Student: The target is the protein component of ribonuclease P from Pseudomonadota: MAVRVRRLMVRSDFLKVKLGRRASTQSFVVQYLDVEAEDGLAVGFTASTKGVGNAVARNRARRRLKAVFDEVCRLNPDAAGQGKWLVLVAKAPILEIDYKYLVKDMRKALTEAGITC

The starting nanobody, numbered sequentially along its chain, is: QVQLQESGGGLVQAGGSLRLSCAASGTIYIITVMGWYRQAPGKERELVASIDSGGTPDYADSVKGRFTISRDNAKNTVYLQMNSLKPEDTAVYYCAVVAEPRGRKYSLYLYWGQGTQVTVSS

Structure prediction before any mutation:
Amino acid sequence: MAVRVRRLMVRSDFLKVKLGRRASTQSFVVQYLDVEAEDGLAVGFTASTKGVGNAVARNRARRRLKAVFDEVCRLNPDAAGQGKWLVLVAKAPILEIDYKYLVKDMRKALTEAGITC
Amino acid sequence: QVQLQESGGGLVQAGGSLRLSCAASGTIYIITVMGWYRQAPGKERELVASIDSGGTPDYADSVKGRFTISRDNAKNTVYLQMNSLKPEDTAVYYCAVVAEPRGRKYSLYLYWGQGTQVTVSS
């Protein structure tokens, strides 16, 4: 059975992934851990006040990260079977960067993290 | 349940070396990543180094080139070789482990050691 991409929602899960590896771009960071393949792919999205700004800015940052991750990876039927936990951490430039460059950066960062999309 | 036993801390002169170790024991589990955090007085805990199950390390910028992390999977033990120590490295060092219990999907647990003091005198 294919495993759907899960959403990481709680701070304790983000803390676990923080101990893992990271791939950085100009507008976000991908933190990642390898897990057993049967657990599949899980992804969380986060933005901090210090890194991004107020609640409106943080919500926008998370929405942009989710949208580009969905386009690049989540909607590929083969993505969910990969044993990875990811946390995407927004940086302030994500609020202004053109979406087409965000897509390019996401493809490169996920490839560096060893994720096939 | 996983228990962590740290050792190897102590007092050392600036420029010296110490080797920390942390052995993980307990319930049957898969250790996904092991690493070291440190906390100096009055400061937030910070990640120093981590190493995944395949042996790939990652380091904080402040310790790159001076510290080396390694692990012995047969002993479930992680090591931190700390060379060229500076007074700024003075902190309590905490072993951290992310583990996946066998037979339980979607469950990762984070375990902490009790800490070992490293003091670097000038």

Tutor: All structures and outcomes here are computed by a structural model, so the effects are likely but have not been verified by measurement.

Student: The first candidate is Leu108→Tyr in the binder's CDR3. The leucine rests against the target's Val35 and Trp85, and its backbone hydrogen-bonds to Lys16. What happens?

Tutor: Predicted affinity decreases sharply, and the model cannot place the binder reliably. An aromatic ring may be too bulky here. The starting design remains the incumbent, the best so far.

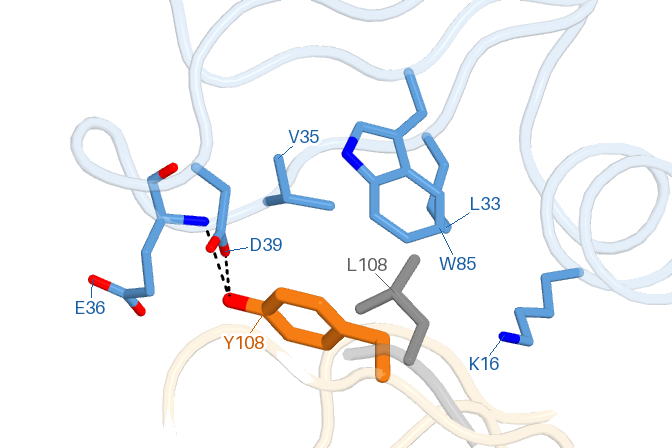
Leu108→Tyr, with the old side chain in gray, the new one in orange, and target residues including Lys16, Val35 and Trp85 in blue. Throughout, dashed lines are the polar contacts of just the one model drawn; some don't hold up in repeat predictions, and the text doesn't count them.

Student: What about Ile30→Arg + Thr32→Asn + Asp58→Glu? In CDR1, Ile30 touches the target's Glu36 and Thr32 its Leu33. In CDR2, Asp58 forms a salt bridge with its Arg22.

Tutor: The modelled interaction gets stronger, making this the incumbent. Arg30 pairs with Glu36, Asn32 keeps Leu33 and hydrogen-bonds to the backbone of Asp34, and Glu58 lies against Arg21 while bonding to the backbone of Arg22. The binder's Glu100 loses its hold on Glu36, and its Tyr106 leaves Arg6. Better polar pairing may explain the gain, but no single substitution can take the credit.

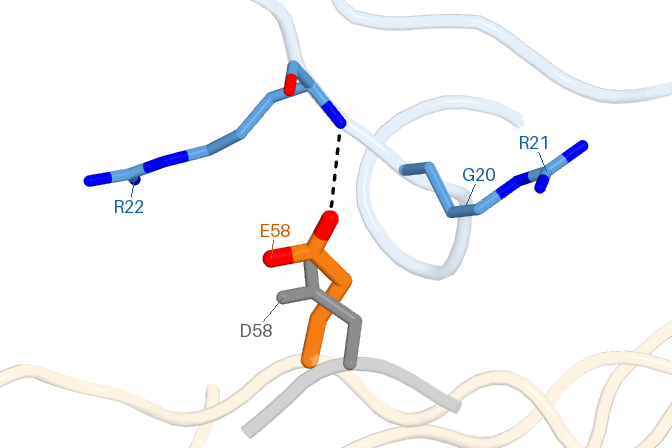
Asp58→Glu beside the target's Gly20, Arg21 and Arg22.

Student: In CDR3, Tyr106 now lies against the target's Glu36 and Glu38. Does Tyr106→Arg change anything?

Tutor: Predicted affinity stays about level, so the incumbent stands. Arginine touches Glu38 and forms a salt bridge with Asp39. The charges match, but an exposed ion pair may barely repay the cost of displacing water.

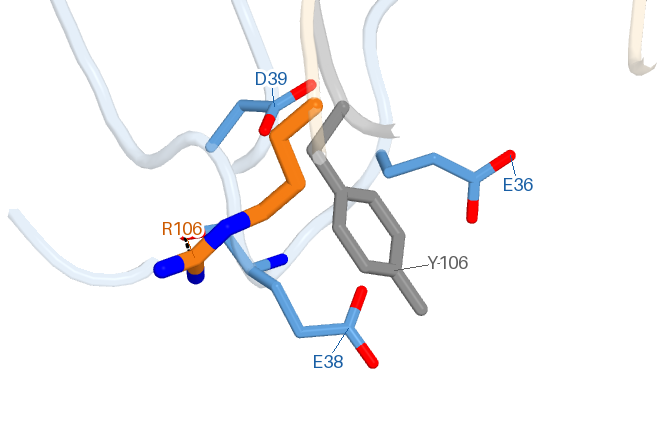
Tyr106→Arg near the target's Glu36, Glu38 and Asp39.

Student: Val98, also in CDR3, sits against the target's Lys16. How does Val98→Glu fare?

Tutor: The modelled interaction gets much weaker, with no dependable binding arrangement, and the substitution is dropped. Glutamate beside lysine sounds attractive, but lysine also has a long hydrocarbon stem, which a compact nonpolar neighbor probably suits better.

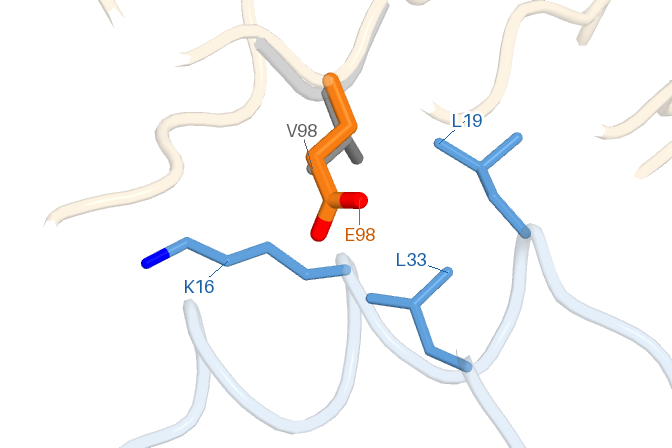
Val98→Glu laid onto the earlier pose, with the target's Lys16, Leu19 and Leu33.

Student: And Val98→Gln + Tyr109→Ala + Leu110→Arg? Along CDR3, Val98 contacts the target's Lys16, Tyr109 grazes it, and Leu110 meets both Leu15 and Lys16.

Tutor: There is a large decrease in predicted affinity, and the model finds no convincing complex. Losing nonpolar cover over this helix, or putting arginine near Lys16, could be responsible, but the effects cannot be separated. The incumbent stays.

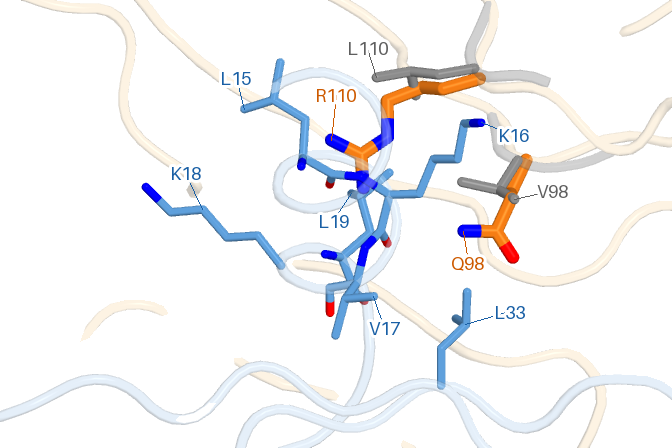
Val98→Gln and Leu110→Arg laid onto the earlier pose, around the target's Leu15 and Lys16.

Student: The binder's Asn32 touches the target's Leu33 and bonds to the backbone of Asp34. What does Asn32→Glu do?

Tutor: It makes the modelled interaction far weaker, so Asn32 stays. Glutamate only brushes Leu33, Asp34 and Val35, and the binder's Leu108 trades Trp85 for Val35. Unlike asparagine's amide, a carboxylate cannot donate a hydrogen bond, and nearby Asp34 probably repels it.

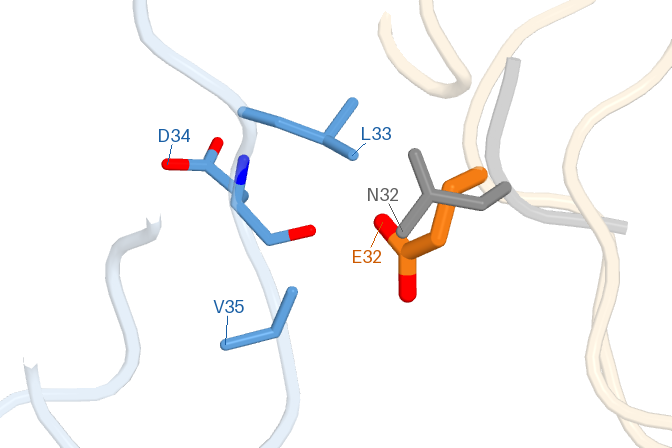
Asn32→Glu beside the target's Leu33, Asp34 and Val35.

Student: Next is Val33→Phe + Ser50→Ile + Tyr106→Asn. CDR1's Val33 contacts the target's Leu19 and Leu33, CDR2's Ser50 touches Leu19 and bonds to its backbone, and Tyr106 meets Glu36 and Glu38.

Tutor: Predicted affinity decreases steeply, leaving no trustworthy placement and the same incumbent. Larger side chains at 33 and 50 may crowd Leu19, though the individual effects are unknown.

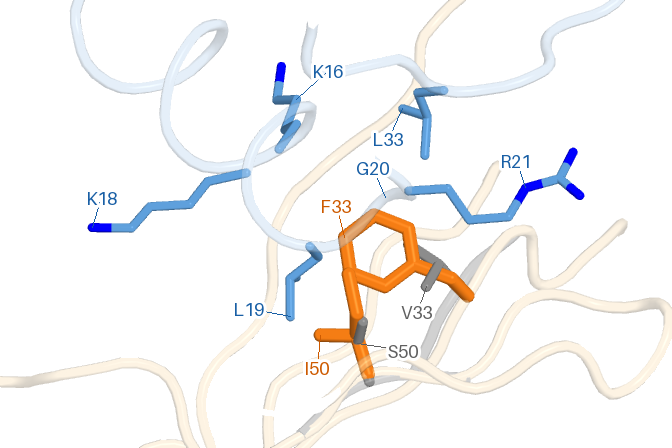
Val33→Phe and Ser50→Ile laid onto the earlier pose, near the target's Leu19, Gly20 and Leu33.

Student: The binder's Gly35, in CDR1, makes only glancing contact with the target's Leu19. What comes of Gly35→Leu?

Tutor: A much weaker modelled interaction, without a settled complex, so glycine stays. Having no side chain, it probably leaves the hollow that Leu19 occupies, and a leucine would compete for that space.

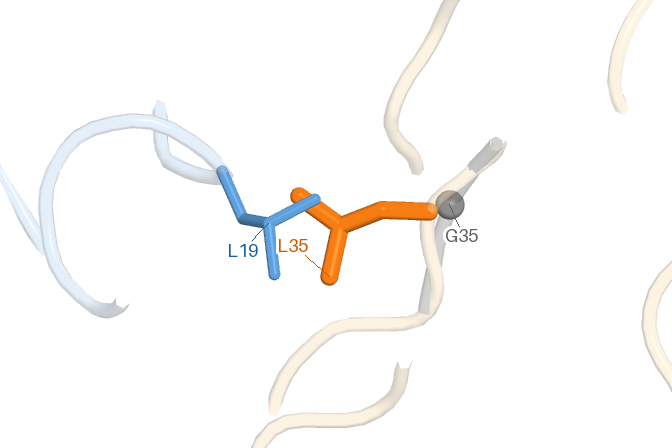
Gly35→Leu laid onto the earlier pose, next to the target's Leu19.

Student: How about Gly35→His, putting a polar ring at the same spot by Leu19?

Tutor: Again predicted affinity decreases greatly, the binder's position is uncertain, and Gly35 is kept. Polar and nonpolar replacements fare alike, which points to size as the problem.

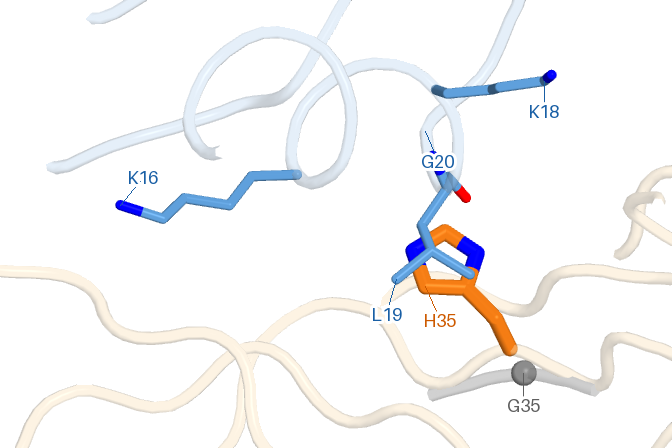
Gly35→His laid onto the earlier pose, with the target's Lys16, Lys18, Leu19 and Gly20.

Student: Asp52 in CDR2 sits near the target's Asp34, which has the same charge. What is the result of Asp52→Leu?

Tutor: The modelled interaction gets far weaker, and the incumbent holds. Leucine settles against Arg21. Elsewhere the binder's Tyr37 gains Leu15 and its Leu108 gains Val35, while Glu58 loses its bond to Arg22's backbone. These contacts do not explain so large a loss. Aspartate may help shape CDR2.

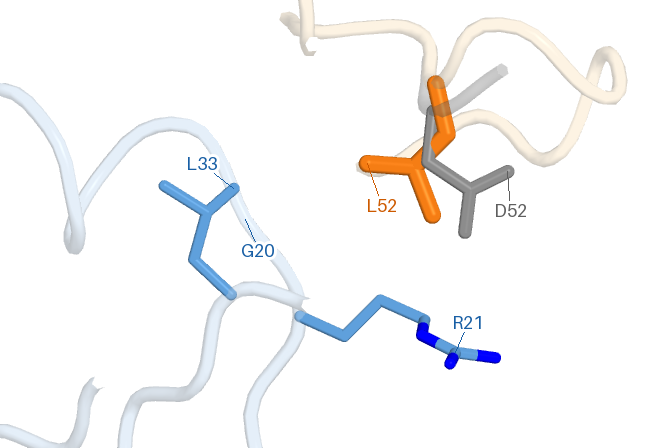
Asp52→Leu near the target's Gly20, Arg21 and Leu33.

Student: Back at the binder's Tyr106, against the target's Glu36 and Glu38, what about Tyr106→His?

Tutor: Predicted affinity is essentially unchanged, and tyrosine stays. Histidine touches Glu38 and hydrogen-bonds to Asp39. As with arginine, a new polar partner brings no clear benefit, suggesting this position contributes little.

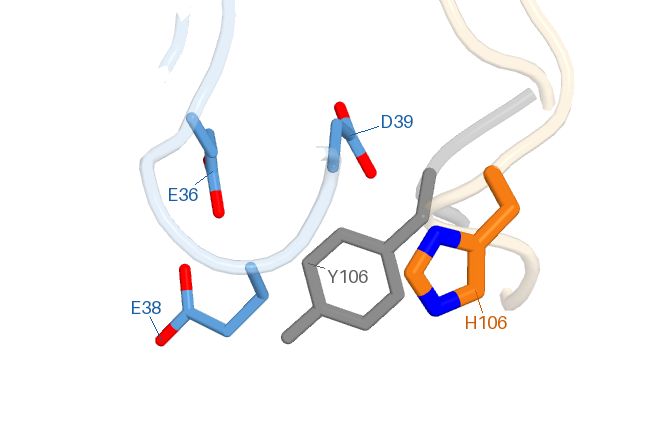
Tyr106→His near the target's Glu36, Glu38 and Asp39.

Student: The binder's Leu108 contacts the target's Trp85, with its backbone bonded to Lys16. How does Leu108→Asp do?

Tutor: Predicted affinity increases, giving a new incumbent. Aspartate keeps the backbone bond but gives up Trp85 and sits near the like-charged Asp39, while the binder's Asn32 loses Leu33. However, framework Tyr37 and Trp112 now touch the target's Leu15, with Tyr37 also bonding to its backbone. A smaller residue may let the binder settle against that helix, consistent with the loss from bulky tyrosine.

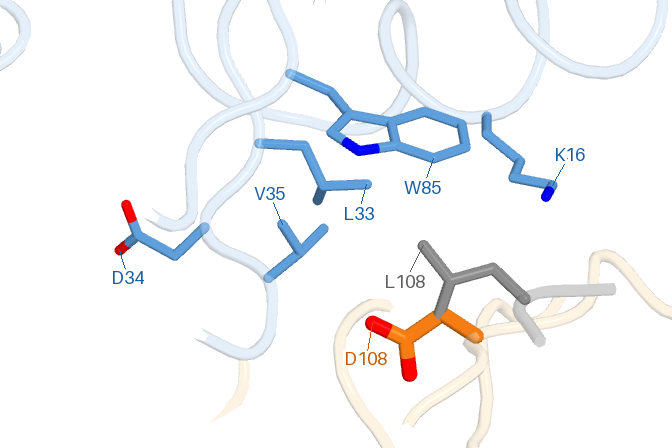
Leu108→Asp among the target's Lys16, Leu33, Asp34, Val35 and Trp85.

Student: Val33→Ile adds just a methylene where the binder meets the target's Leu19 and Leu33. Does that matter?

Tutor: Yes, the modelled interaction gets much weaker and no reliable complex emerges. Both side chains are nonpolar and branched, so the likely explanation is a tight fit with no spare room. Val33 is retained.

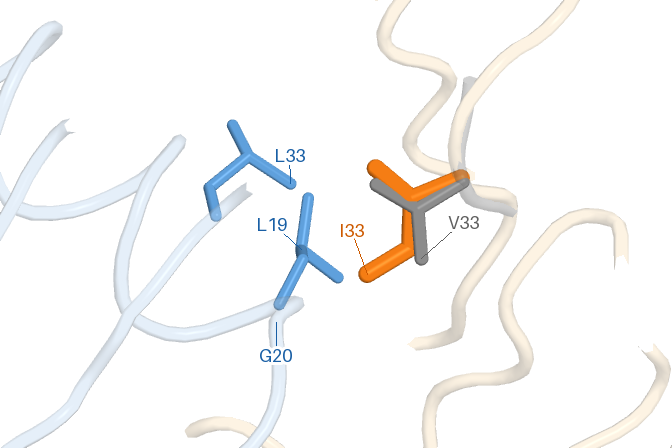
Val33→Ile laid onto the earlier pose, beside the target's Leu19, Gly20 and Leu33.

Student: Consider Arg30→Asn + Ala96→Met + Tyr106→His. Arg30 pairs with the target's Glu36, CDR3's Ala96 touches Leu19, and Tyr106 meets Glu36 and Glu38.

Tutor: Predicted affinity decreases heavily, so the incumbent stays. The binder docks differently: Asn30 has no lasting partner, Met96 still touches Leu19, and His106 skims Asp34 and Val35. Histidine alone was neutral earlier, so the lost salt bridge or crowding by methionine seems the likelier cause.

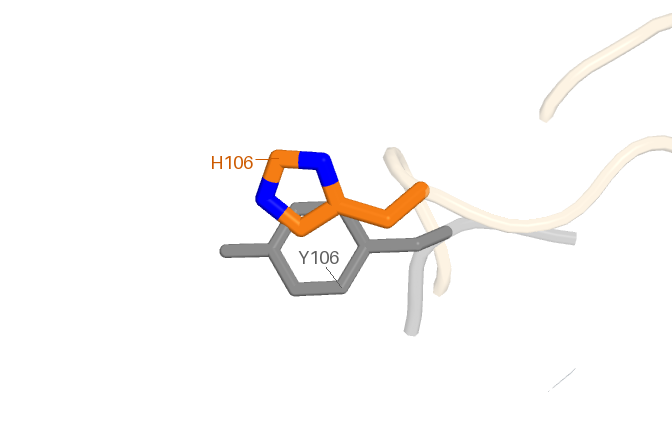
Tyr106→His with the old binder laid onto the new pose, where no target residue is close enough to be drawn.

Student: Ser50→Gly removes a CDR2 side chain from a residue that touches the target's Leu19 and bonds to its backbone. What follows?

Tutor: The modelled interaction gets stronger, and this candidate takes over as incumbent. Gly50 only grazes Leu19, and the binder's Glu58 loses a salt bridge it had with Arg21, so the contacts do not account for the gain. Perhaps extra room around Leu19 is worth more than the hydrogen bond.

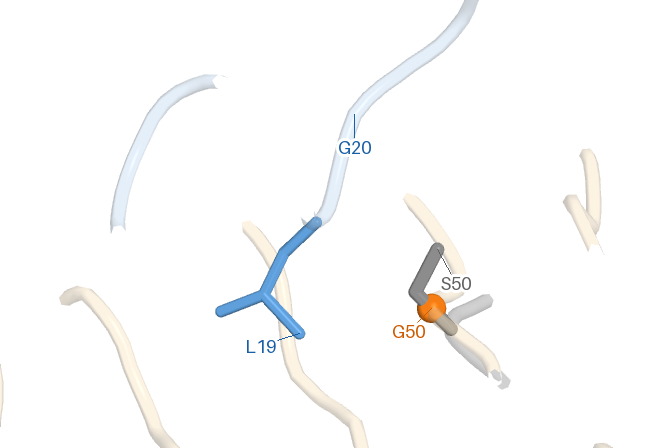
Ser50→Gly beside the target's Leu19 and Gly20.

Student: Glu100 in CDR3 is close to another acid, the target's Glu36. What does Glu100→Tyr give?

Tutor: About the same predicted affinity, so it is not adopted. Tyrosine lies against Glu36 and hydrogen-bonds to its backbone and to Asp39. The binder's Asp108 gains a salt bridge with Lys16, while Tyr106 loses Glu38. The chemistry looks favorable, and the contacts leave the flat result unexplained.

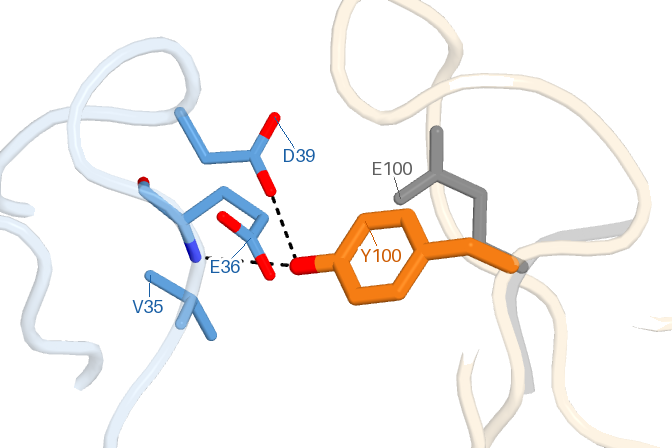
Glu100→Tyr near the target's Val35, Glu36 and Asp39.

Student: What about Glu100→Tyr + Tyr106→Gly + Asp108→Leu? In the incumbent, Glu100 is near the target's Glu36, Tyr106 touches Glu38, and Asp108 bonds to Lys16 through its backbone while sitting near Asp39.

Tutor: Predicted affinity increases, and all three enter the incumbent. Tyr100 lies against Glu36 and Asp39, bonding to the backbone of Glu36 and to Asp39. Gly106 hardly reaches Asp39, and Leu108 regains Trp85 while keeping its backbone bond. Tyr100 alone was neutral, so at least one companion matters. Glycine may let the loop adjust, and removing acids may ease repulsion.

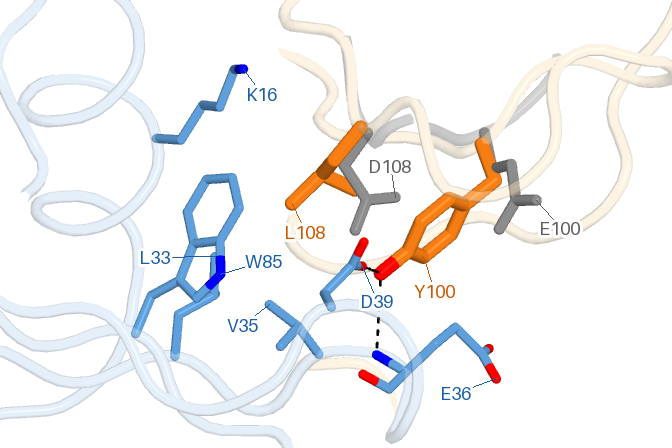
Asp108→Leu and Glu100→Tyr with the target's Lys16, Glu36, Asp39 and Trp85.

Student: And Asn32→Leu + Val98→Trp + Gly106→Lys? Asn32 contacts the target's Leu33 and the backbone of Asp34, Val98 touches Lys16, and Gly106 brushes Asp39.

Tutor: The modelled interaction gets far weaker, with no credible docking, and the incumbent remains. Leucine cannot make asparagine's side-chain hydrogen bond and tryptophan may overfill the space by Lys16, but neither is isolated here.

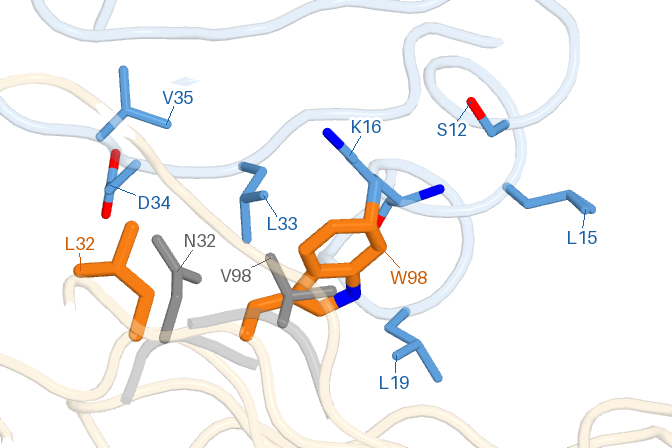
Val98→Trp and Asn32→Leu laid onto the earlier pose, near the target's Lys16, Leu33 and Asp34.

Student: Which design comes out best overall?

Tutor: The one carrying Ile30→Arg + Thr32→Asn + Ser50→Gly + Asp58→Glu + Glu100→Tyr + Tyr106→Gly, with leucine restored at 108. Its predicted affinity is far above the start's, and the model is confident in its interface.

Its sequence is: QVQLQESGGGLVQAGGSLRLSCAASGTIYRINVMGWYRQAPGKERELVAGIDSGGTPEYADSVKGRFTISRDNAKNTVYLQMNSLKPEDTAVYYCAVVAYPRGRKGSLYLYWGQGTQVTVSS

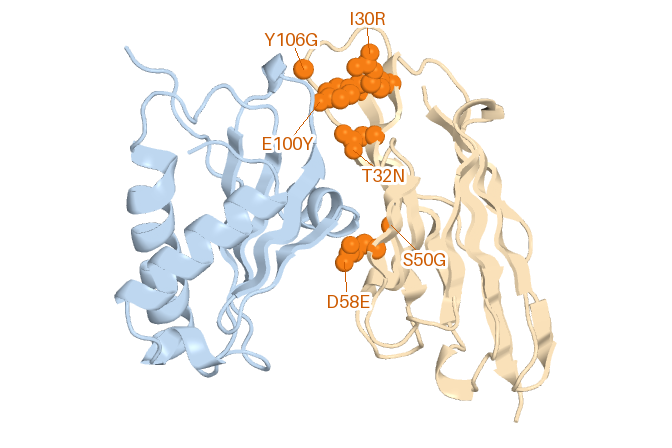
The whole final complex, with the target in pale blue, the binder in pale orange, and side chains that differ from the start as orange spheres.

Student: So what does this target want from a binder?

Tutor: The predictions favor a close fit around the helix bearing the target's Leu15, Lys16 and Leu19. The binder's Val33, Tyr37, Leu47 and Ala96 surround Leu19, with glycines at 35 and 50 apparently leaving it room. Compact, nonpolar Val98 and Leu110 cover Lys16, and Tyr37, Leu110 and Trp112 meet Leu15. Position 108 bonds to Lys16 through its backbone and accepts leucine or aspartate, depending on context.

Around that core, the favored design uses polar partners: Arg30 for the target's Glu36, Asn32 for the backbone of Asp34, Glu58 and the backbone of Tyr59 for Arg22, and Tyr100 for Glu36 and Asp39. These substitutions gained only in combinations, so their separate worth is uncertain. Position 106 appears tolerant.

The predictions argue against enlarging the binder's Val33 or Gly35, placing glutamate at 32 or 98, putting tyrosine at 108, or replacing Asp52 with leucine. Near the target's Leu19, they favor making room over adding bulk.